The site on this PIN domain-containing protein from Acidobacteriota poses a problem of fitting nonpolar surfaces while satisfying the polar groups among them. It is largely helical and rich in leucine and alanine, with a tryptophan on an adjoining loop. Charged side chains and backbone groups interrupt this surface, and burying them without a partner generally costs energy.

Target sequence: MTRRLRLFLDSNVLTGGIVAPWGLDKAVLSLCAARVCKLVLAEAVREEVEENLLVHARKLPPKQADELIEDYRRLIELTKPELVAFPELNAILAGRKLIRHESDIPVLLSAMDAKPDWLLTHNTKHFTLSVAQRTGLRIATPVEFFETLAGLLQ

Starting minibinder, 89 residues: KRSDFEEFLYSMAIDIASVVEKNADLDDKEKIKEAKKFYKYLKKQFKKFIKNNDVSEEDVESLLNFLEFFNFTNGVDDEDELEELADDR

Predicted starting complex, target first:
């Protein structure tokens, strides 16, 4: 309905944008923080991001660990994401036909339920062209996303 | 209405992507220095956009949110910190 792009971010993009000093993931999240793009945040992704952030935080001095957790909390406040529930068990069982790696099934199903404009991920070995064709999802890396945007702005 | 402001922010994000690609081979310390330099560039571009355009309070808030998030891991809030880093080189 609105012209605001809805971006479903895989955990590797979200985590990357929080932990790195800069990069393409941070550029994507900056658009979401500005609310020019709408962050679509699945429960399955949130769980992975929080686990990853705790692993990162354990390796940091306490003050820096606290700052990392606060950065995550603030990101959620800035983006005001659209939330997507964890998939039903029977859907997860059926999802084995859609993607080869079982750990990716909840994320894929969440994206299918949300019907975002883009599913952004670095994991193209798992989220393949065949997966995109089977699901109808537009799957891309942040690089491919920005290349497409640059073409449209000309 | 949407087009000018949204295009500006998309173009700033594309600029980030371009600089990241150009500097992909830098080590972590040098990446932080480039990020802080680029943050200063973004601030100047945002101030210039606000000065030269009719921006709503909501659009200003969007620009500030963009800057706040971009700066999370760099900790740069003003020019004094950037000048200190430059002097230490």
């Amino acid at each position: 309905m609105t012209r605001r792009l809805r971006l479903f971010l895989d955990s590797n993009v979200l985590t990357g944008g929080i932990v790195a000093p800069w990069g393409l993931d941070k550029a994507v999240l900056s658009l979401c923080a500005a609310r020019v793009c709408k962050l679509v945040l699945a429960e399955a992704v949130r769980e992975e991001v929080e686990e990853n952030l705790l692993v990162h935080a354990r390796k940091l001095p306490p003050k820096q660990a606290d700052e990392l957790i606060e950065d995550y909390r603030r990101l959620i406040e800035l983006t005001k994401p659209e939330l997507v529930a964890f998939p039903e068990l029977n859907a997860i069982l059926a999802g084995r036909k859609l993607i080869r790696h079982e750990s990716d099934i909840p994320v894929l199903l969440s994206a299918m339920d949300a019907k975002p404009d883009w599913l952004l991920t670095h994991n193209t070995k798992h989220f393949t062209l065949s997966v995109a064709q089977r699901t109808g999802l537009r799957i891309a890396t942040p690089v491919e996303f920005f290349e497409t945007l640059a073409g449209l702005l000309q | 209405k949407r087009s000018d402001f949204e295009e500006f922010l998309y173009s700033m994000a594309i600029d980030i992507a371009s600089v990241v690609e150009k500097n992909a081979d830098l080590d972590d310390k040098e990446k932080i220095k480039e990020a802080k330099k680029f943050y200063k560039y973004l601030k100047k571009q945002f101030k210039k956009f606000i000065k030269n355009n009719d921006v709503s309070e909501e659009d200003v808030e969007s620009l500030l949110n963009f800057l706040e998030f971009f700066n999370f891991t760099n900790g740069v809030d003003d020019e004094d910190e950037l000048e200190e880093l430059a002097d230490d080189r």

All structures, and all judgments of whether binding rose, fell or held, came from computation rather than measurement. Each mutant was made from the working design, the best sequence up to that point, which was initially the starting minibinder.

## Mutant 1: N65I

N65I, in binder helix 3, was strongly disfavored by the calculation. The asparagine had hydrogen-bonded to the backbone of target A33 and touched target L78. Isoleucine reached both residues but could not form the bond. Binder F69 also lost target K26, and binder F72 lost target R74 and L75. Nonpolar contact apparently did not replace a polar anchor, and the mutation was dropped.

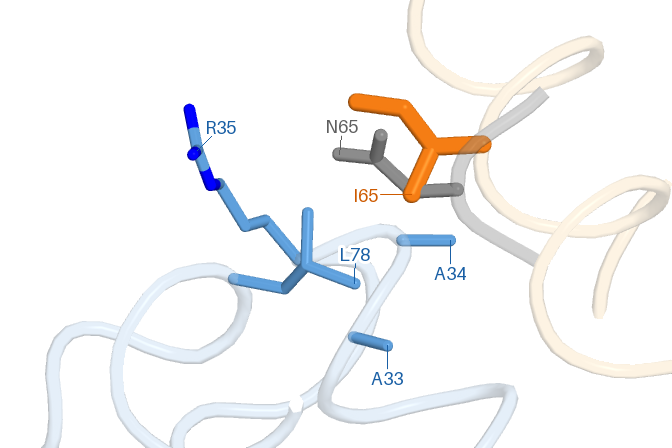
Binder mutation N65I near target A33, A34, R35 and L78, with the old side chain in gray, the new one in orange and target residues in blue. In every panel, a dashed line is a polar contact in that particular model; the text counts only contacts that most of the models share.

## Mutant 2: E68D

Predicted affinity fell with E68D, also in helix 3. Glutamate had both lain against target R74 and formed a salt bridge with it. Aspartate, one methylene shorter, kept only the salt bridge. In the following binder loop, F72 lost target L75, and T73 lost its contact and hydrogen bond with target A20. Side-chain length therefore seemed to matter alongside charge, and E68 was retained.

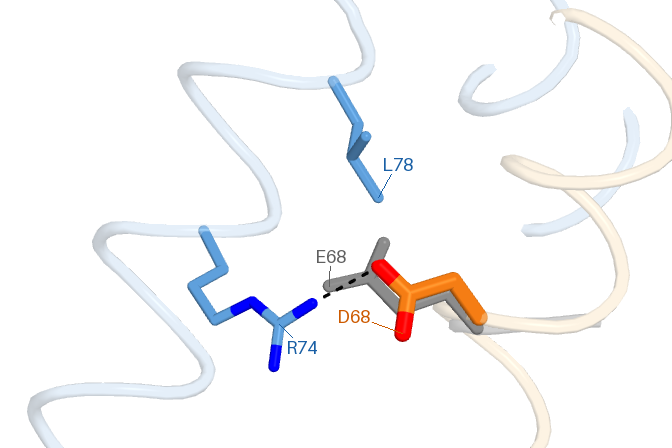
Binder mutation E68D beside target R74 and L78.

## Mutant 3: V20I

The helix 1 mutation V20I underperformed in silico. Isoleucine met the same target residues as valine, W22, G23 and L24, while binder T73 slipped out of contact with target A20. The added carbon found no new partner and may have crowded a snug fit, although the contacts did not clearly explain the decline. Valine stayed.

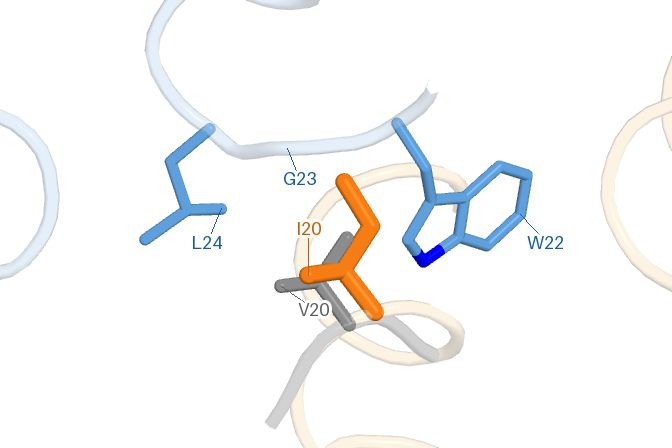
Binder mutation V20I with target W22, G23 and L24.

## Mutant 4: F66H

F66H scored far below the working design. In helix 3, the phenylalanine had covered target S30 and A34, small residues that let a broad ring approach their helix closely. The histidine mutant could not be placed reliably on the target, so its contacts were unknown. A smaller, more polar ring was plausibly a poor cover for this patch, and it was not adopted.

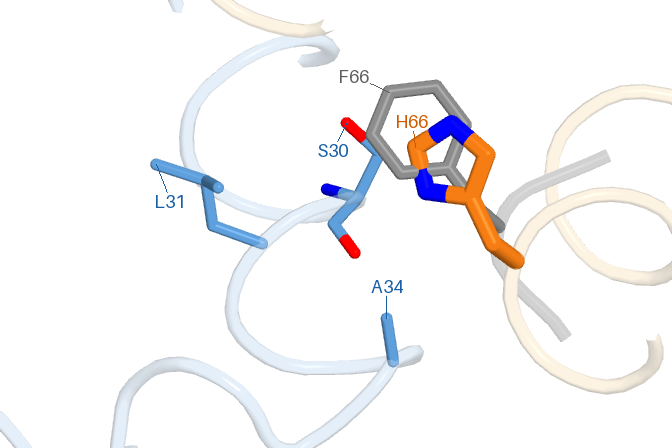
Binder mutation F66H with target S30, L31 and A34.

## Mutant 5: F69Y

F69Y left predicted affinity essentially unchanged. This helix 3 phenylalanine had rested against target K26, L29, S30, A33 and L75. Tyrosine preserved all of these contacts and added a hydrogen bond to the backbone of target G17, while binder T73 lost contact with target A20. The new bond may only have repaid the cost of taking a hydroxyl out of water. The working design was left as it was.

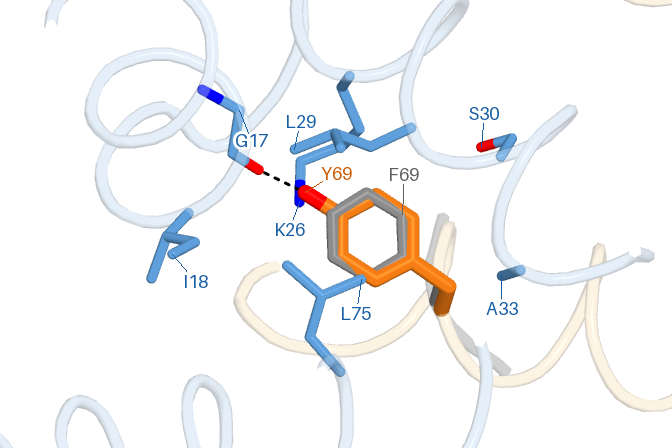
Binder mutation F69Y among target G17, K26, L29, S30, A33 and L75.

## Mutant 6: F69N

F69N, at the same position, scored about level with the working design. Asparagine gave up target K26 and L75, kept L29, S30 and A33, and hydrogen-bonded to S30. Elsewhere, binder N65 gained nonpolar contact with target A33, as did binder N74 with target P21, but binder T73 lost its bond and contact with target A20. The ring thus appeared dispensable, although this exchange offered no advantage and was not kept.

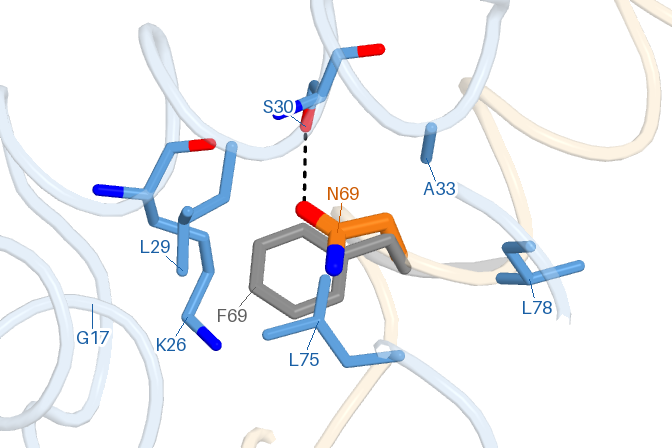
Binder mutation F69N with target K26, L29, S30, A33 and L75.

## Mutant 7: A13F

Predicted affinity dropped sharply with A13F, in helix 1. The alanine methyl had sat against target L31 and F146, and the mutant yielded no trustworthy model of the complex. Although phenylalanine suits such neighbors chemically, it probably had no room where the binder helix lay so close to the target. Alanine was retained.

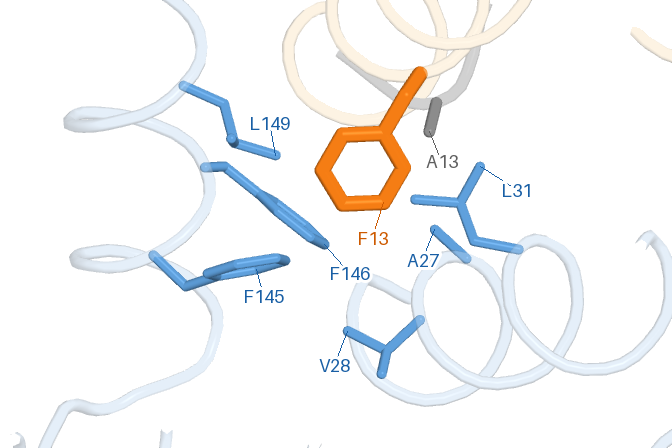
Binder mutation A13F near target A27, L31, F146 and L149.

## Mutant 8: N65V

N65V was far inferior by the score. No dependable binding arrangement emerged to compare with that of asparagine, which had bonded to the backbone of target A33 and touched target L78. Like isoleucine, valine lacks a side-chain hydrogen-bond donor and branches next to the backbone. Either feature could have accounted for both results, and N65 remained.

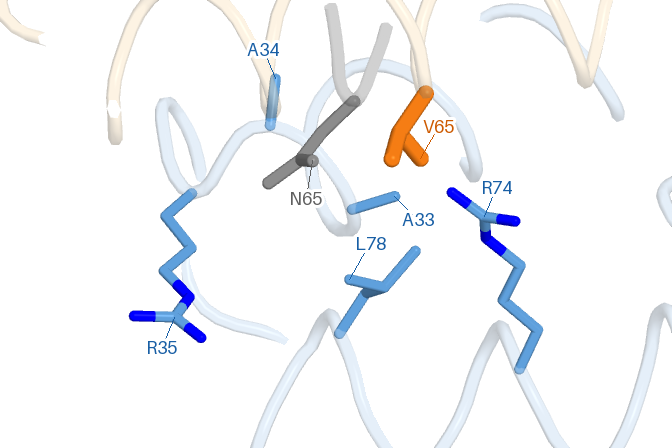
Binder mutation N65V with target A33, A34, R74 and L78.

## Mutant 9: F72M

F72M, in the loop after helix 3, outperformed the working design in silico. Phenylalanine had contacted target D71, R74 and L75. Methionine kept D71 and R74 but not L75, and neighboring binder T73 gained a hydrogen bond to target K26. A flexible, unbranched side chain may have fitted beside the charged residues more easily than a rigid ring, allowing the loop to settle. This mutant became the working design.

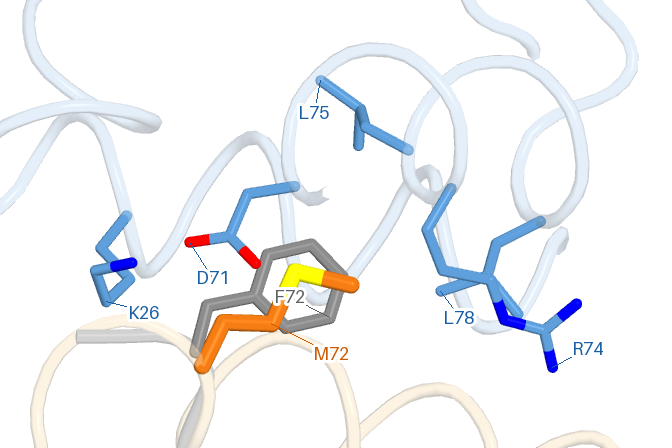
Binder mutation F72M among target K26, D71, R74 and L75.

## Mutant 10: F70M

The calculation was indifferent to F70M, in helix 3. In the new working design, this phenylalanine touched only target K26. Methionine kept that contact and added target S30, but binder T73 lost its bond to K26, and binder K31 lost contact with target W22. The gain and losses may have canceled, and F70 was left in place.

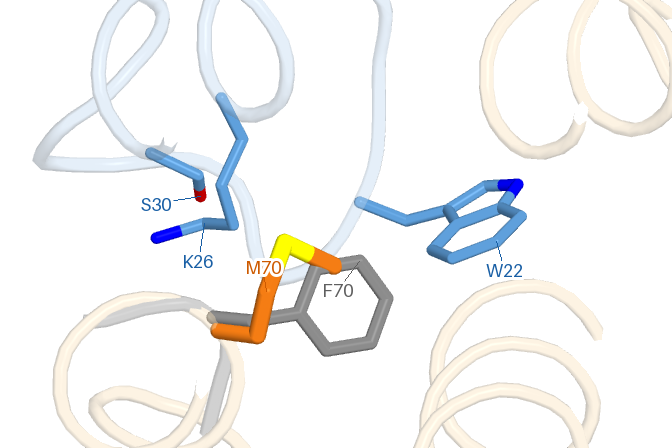
Binder mutation F70M with target W22, K26 and S30.

## Mutant 11: F66L

F66L underperformed by a wide margin in silico. Leucine still touched target S30 and A34, as phenylalanine had, but losses appeared elsewhere. Binder A13 parted from target F146, and binder T73 and N74 lost their hydrogen bonds to the backbone of target A20 and P21, respectively. Hydrophobicity alone seemed insufficient: the full ring may have braced the binder in an orientation that these other contacts required. The mutation was discarded.

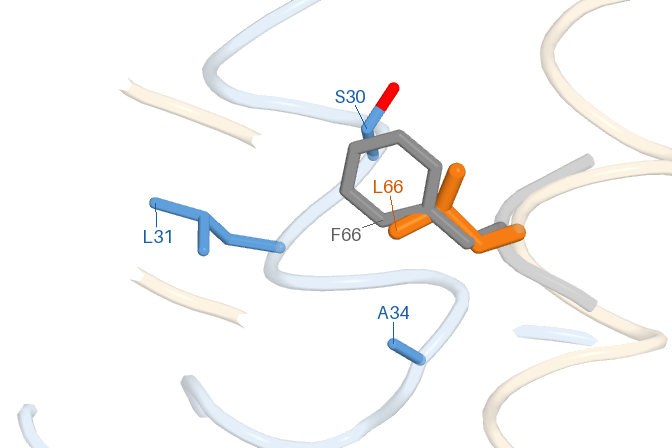
Binder mutation F66L beside target S30, L31 and A34.

## Mutant 12: A35D

The calculation disfavored A35D, in helix 2. Aspartate touched target W22, as alanine had, but binder E34 lost contact with that tryptophan and binder N74 lost its bond to the backbone of target P21. A carboxylate pressed against a largely nonpolar indole was probably costly to desolvate, and aspartate also supports helices less well than alanine. A35 was kept.

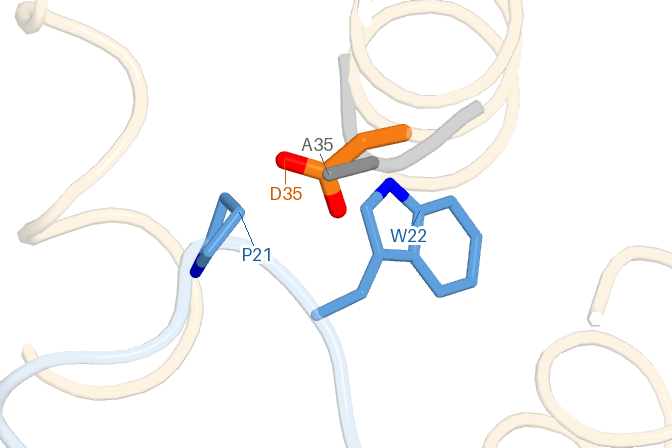
Binder mutation A35D next to target P21 and W22.

## Mutant 13: F66E

With F66E, predicted affinity fell steeply. The mutation put a charge where the ring had covered target S30 and A34, and the position of the binder became too uncertain to assign contacts. Together with the histidine and leucine results, this suggested a need for a side chain both broad and nonpolar. Phenylalanine again stayed.

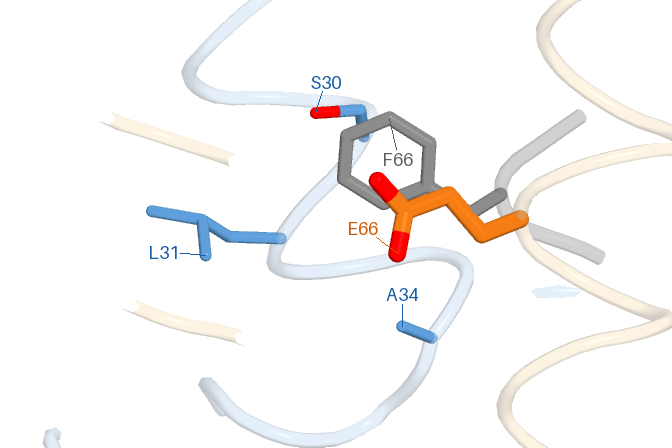
Binder mutation F66E with target S30, L31 and A34.

## Mutant 14: S62V

S62V, in helix 3, was heavily disfavored by the calculation. Serine had nestled against target A34 and hydrogen-bonded to its backbone, whereas the valine mutant produced no credible complex. Valine removed the hydroxyl and added branched bulk, so a lost bond, crowding or both could have been responsible. The working design kept S62.

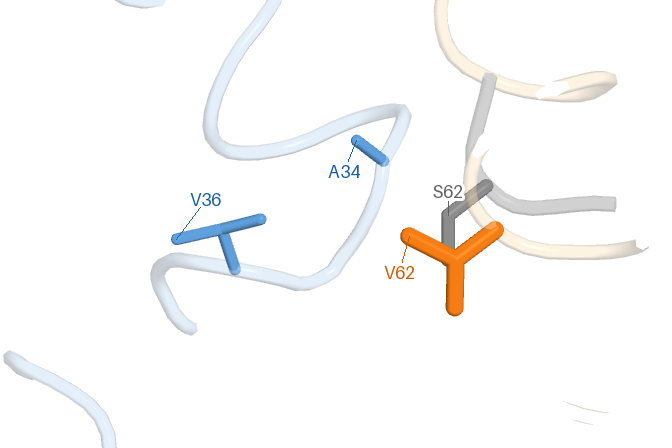
Binder mutation S62V near target A34 and V36.

## Mutant 15: F69V

F69V scored above the working design and was carried forward. Valine released target K26 but retained the ring's other partners, L29, S30, A33 and L75. Binder A17 gained target L24, binder N65 gained nonpolar contact with target A33, and binder F70 formed a backbone hydrogen bond to target S30. Binder T73 lost its bonds to target A20 and K26, and binder N74 its bond to target P21.

A compact side chain may have let helix 3 seat better while preserving the hydrophobic contact with L75 that asparagine had lacked. That comparison was tentative, because tyrosine and asparagine had been tested without F72M.

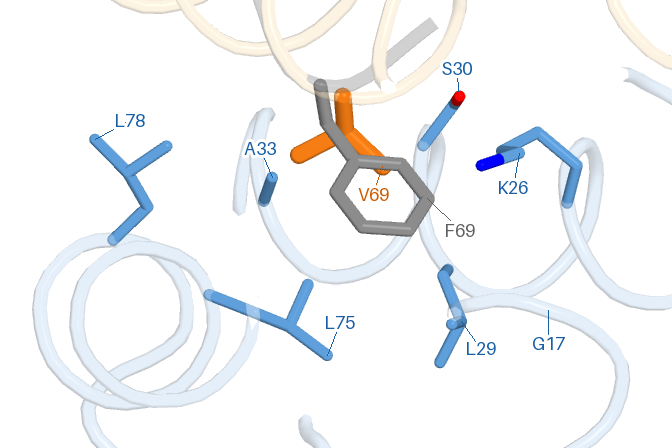
Binder mutation F69V among target K26, L29, S30, A33 and L75.

## Final design and requirements of the site

The best design combined F72M and F69V. It scored far above the starting minibinder, and its interface was modelled with confidence. In that model, binder M72 again touched target L75 and also made a backbone hydrogen bond to target K26.

Final sequence: KRSDFEEFLYSMAIDIASVVEKNADLDDKEKIKEAKKFYKYLKKQFKKFIKNNDVSEEDVESLLNFLEVFNMTNGVDDEDELEELADDR

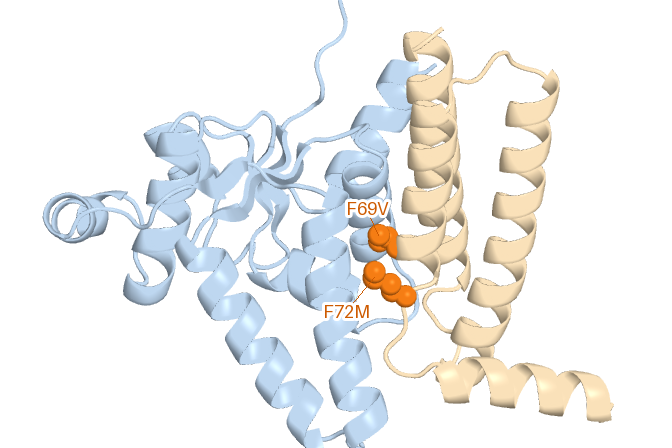
The final complex, with the target in pale blue, the binder in pale orange and the side chains that differ from the start as orange spheres.

Binder helix 1 supplied a broad nonpolar face, including the untested Y10 and I14 against target L31, V36, L149 and L153. Helix 2 lay beside target W22. The predictions favored keeping small nonpolar side chains at the close approaches: binder A13 against target L31 and F146, and binder V20 and A35 against target W22.

On binder helix 3, they favored S62 and N65 as hydrogen-bond partners for the backbone of target A34 and A33, the F66 ring over target S30 and A34, and the full length of E68 at target R74. Position 69 tolerated varied chemistry, with compact, nonpolar valine favored, and position 70 accepted phenylalanine or methionine. In the following loop, flexible methionine was preferred at position 72.

The predictions argued against added bulk at binder positions 13 and 20, an acidic side chain at 35, branched hydrophobic residues at 62 and 65, a shorter acid at 68, and a smaller or more polar replacement for F66.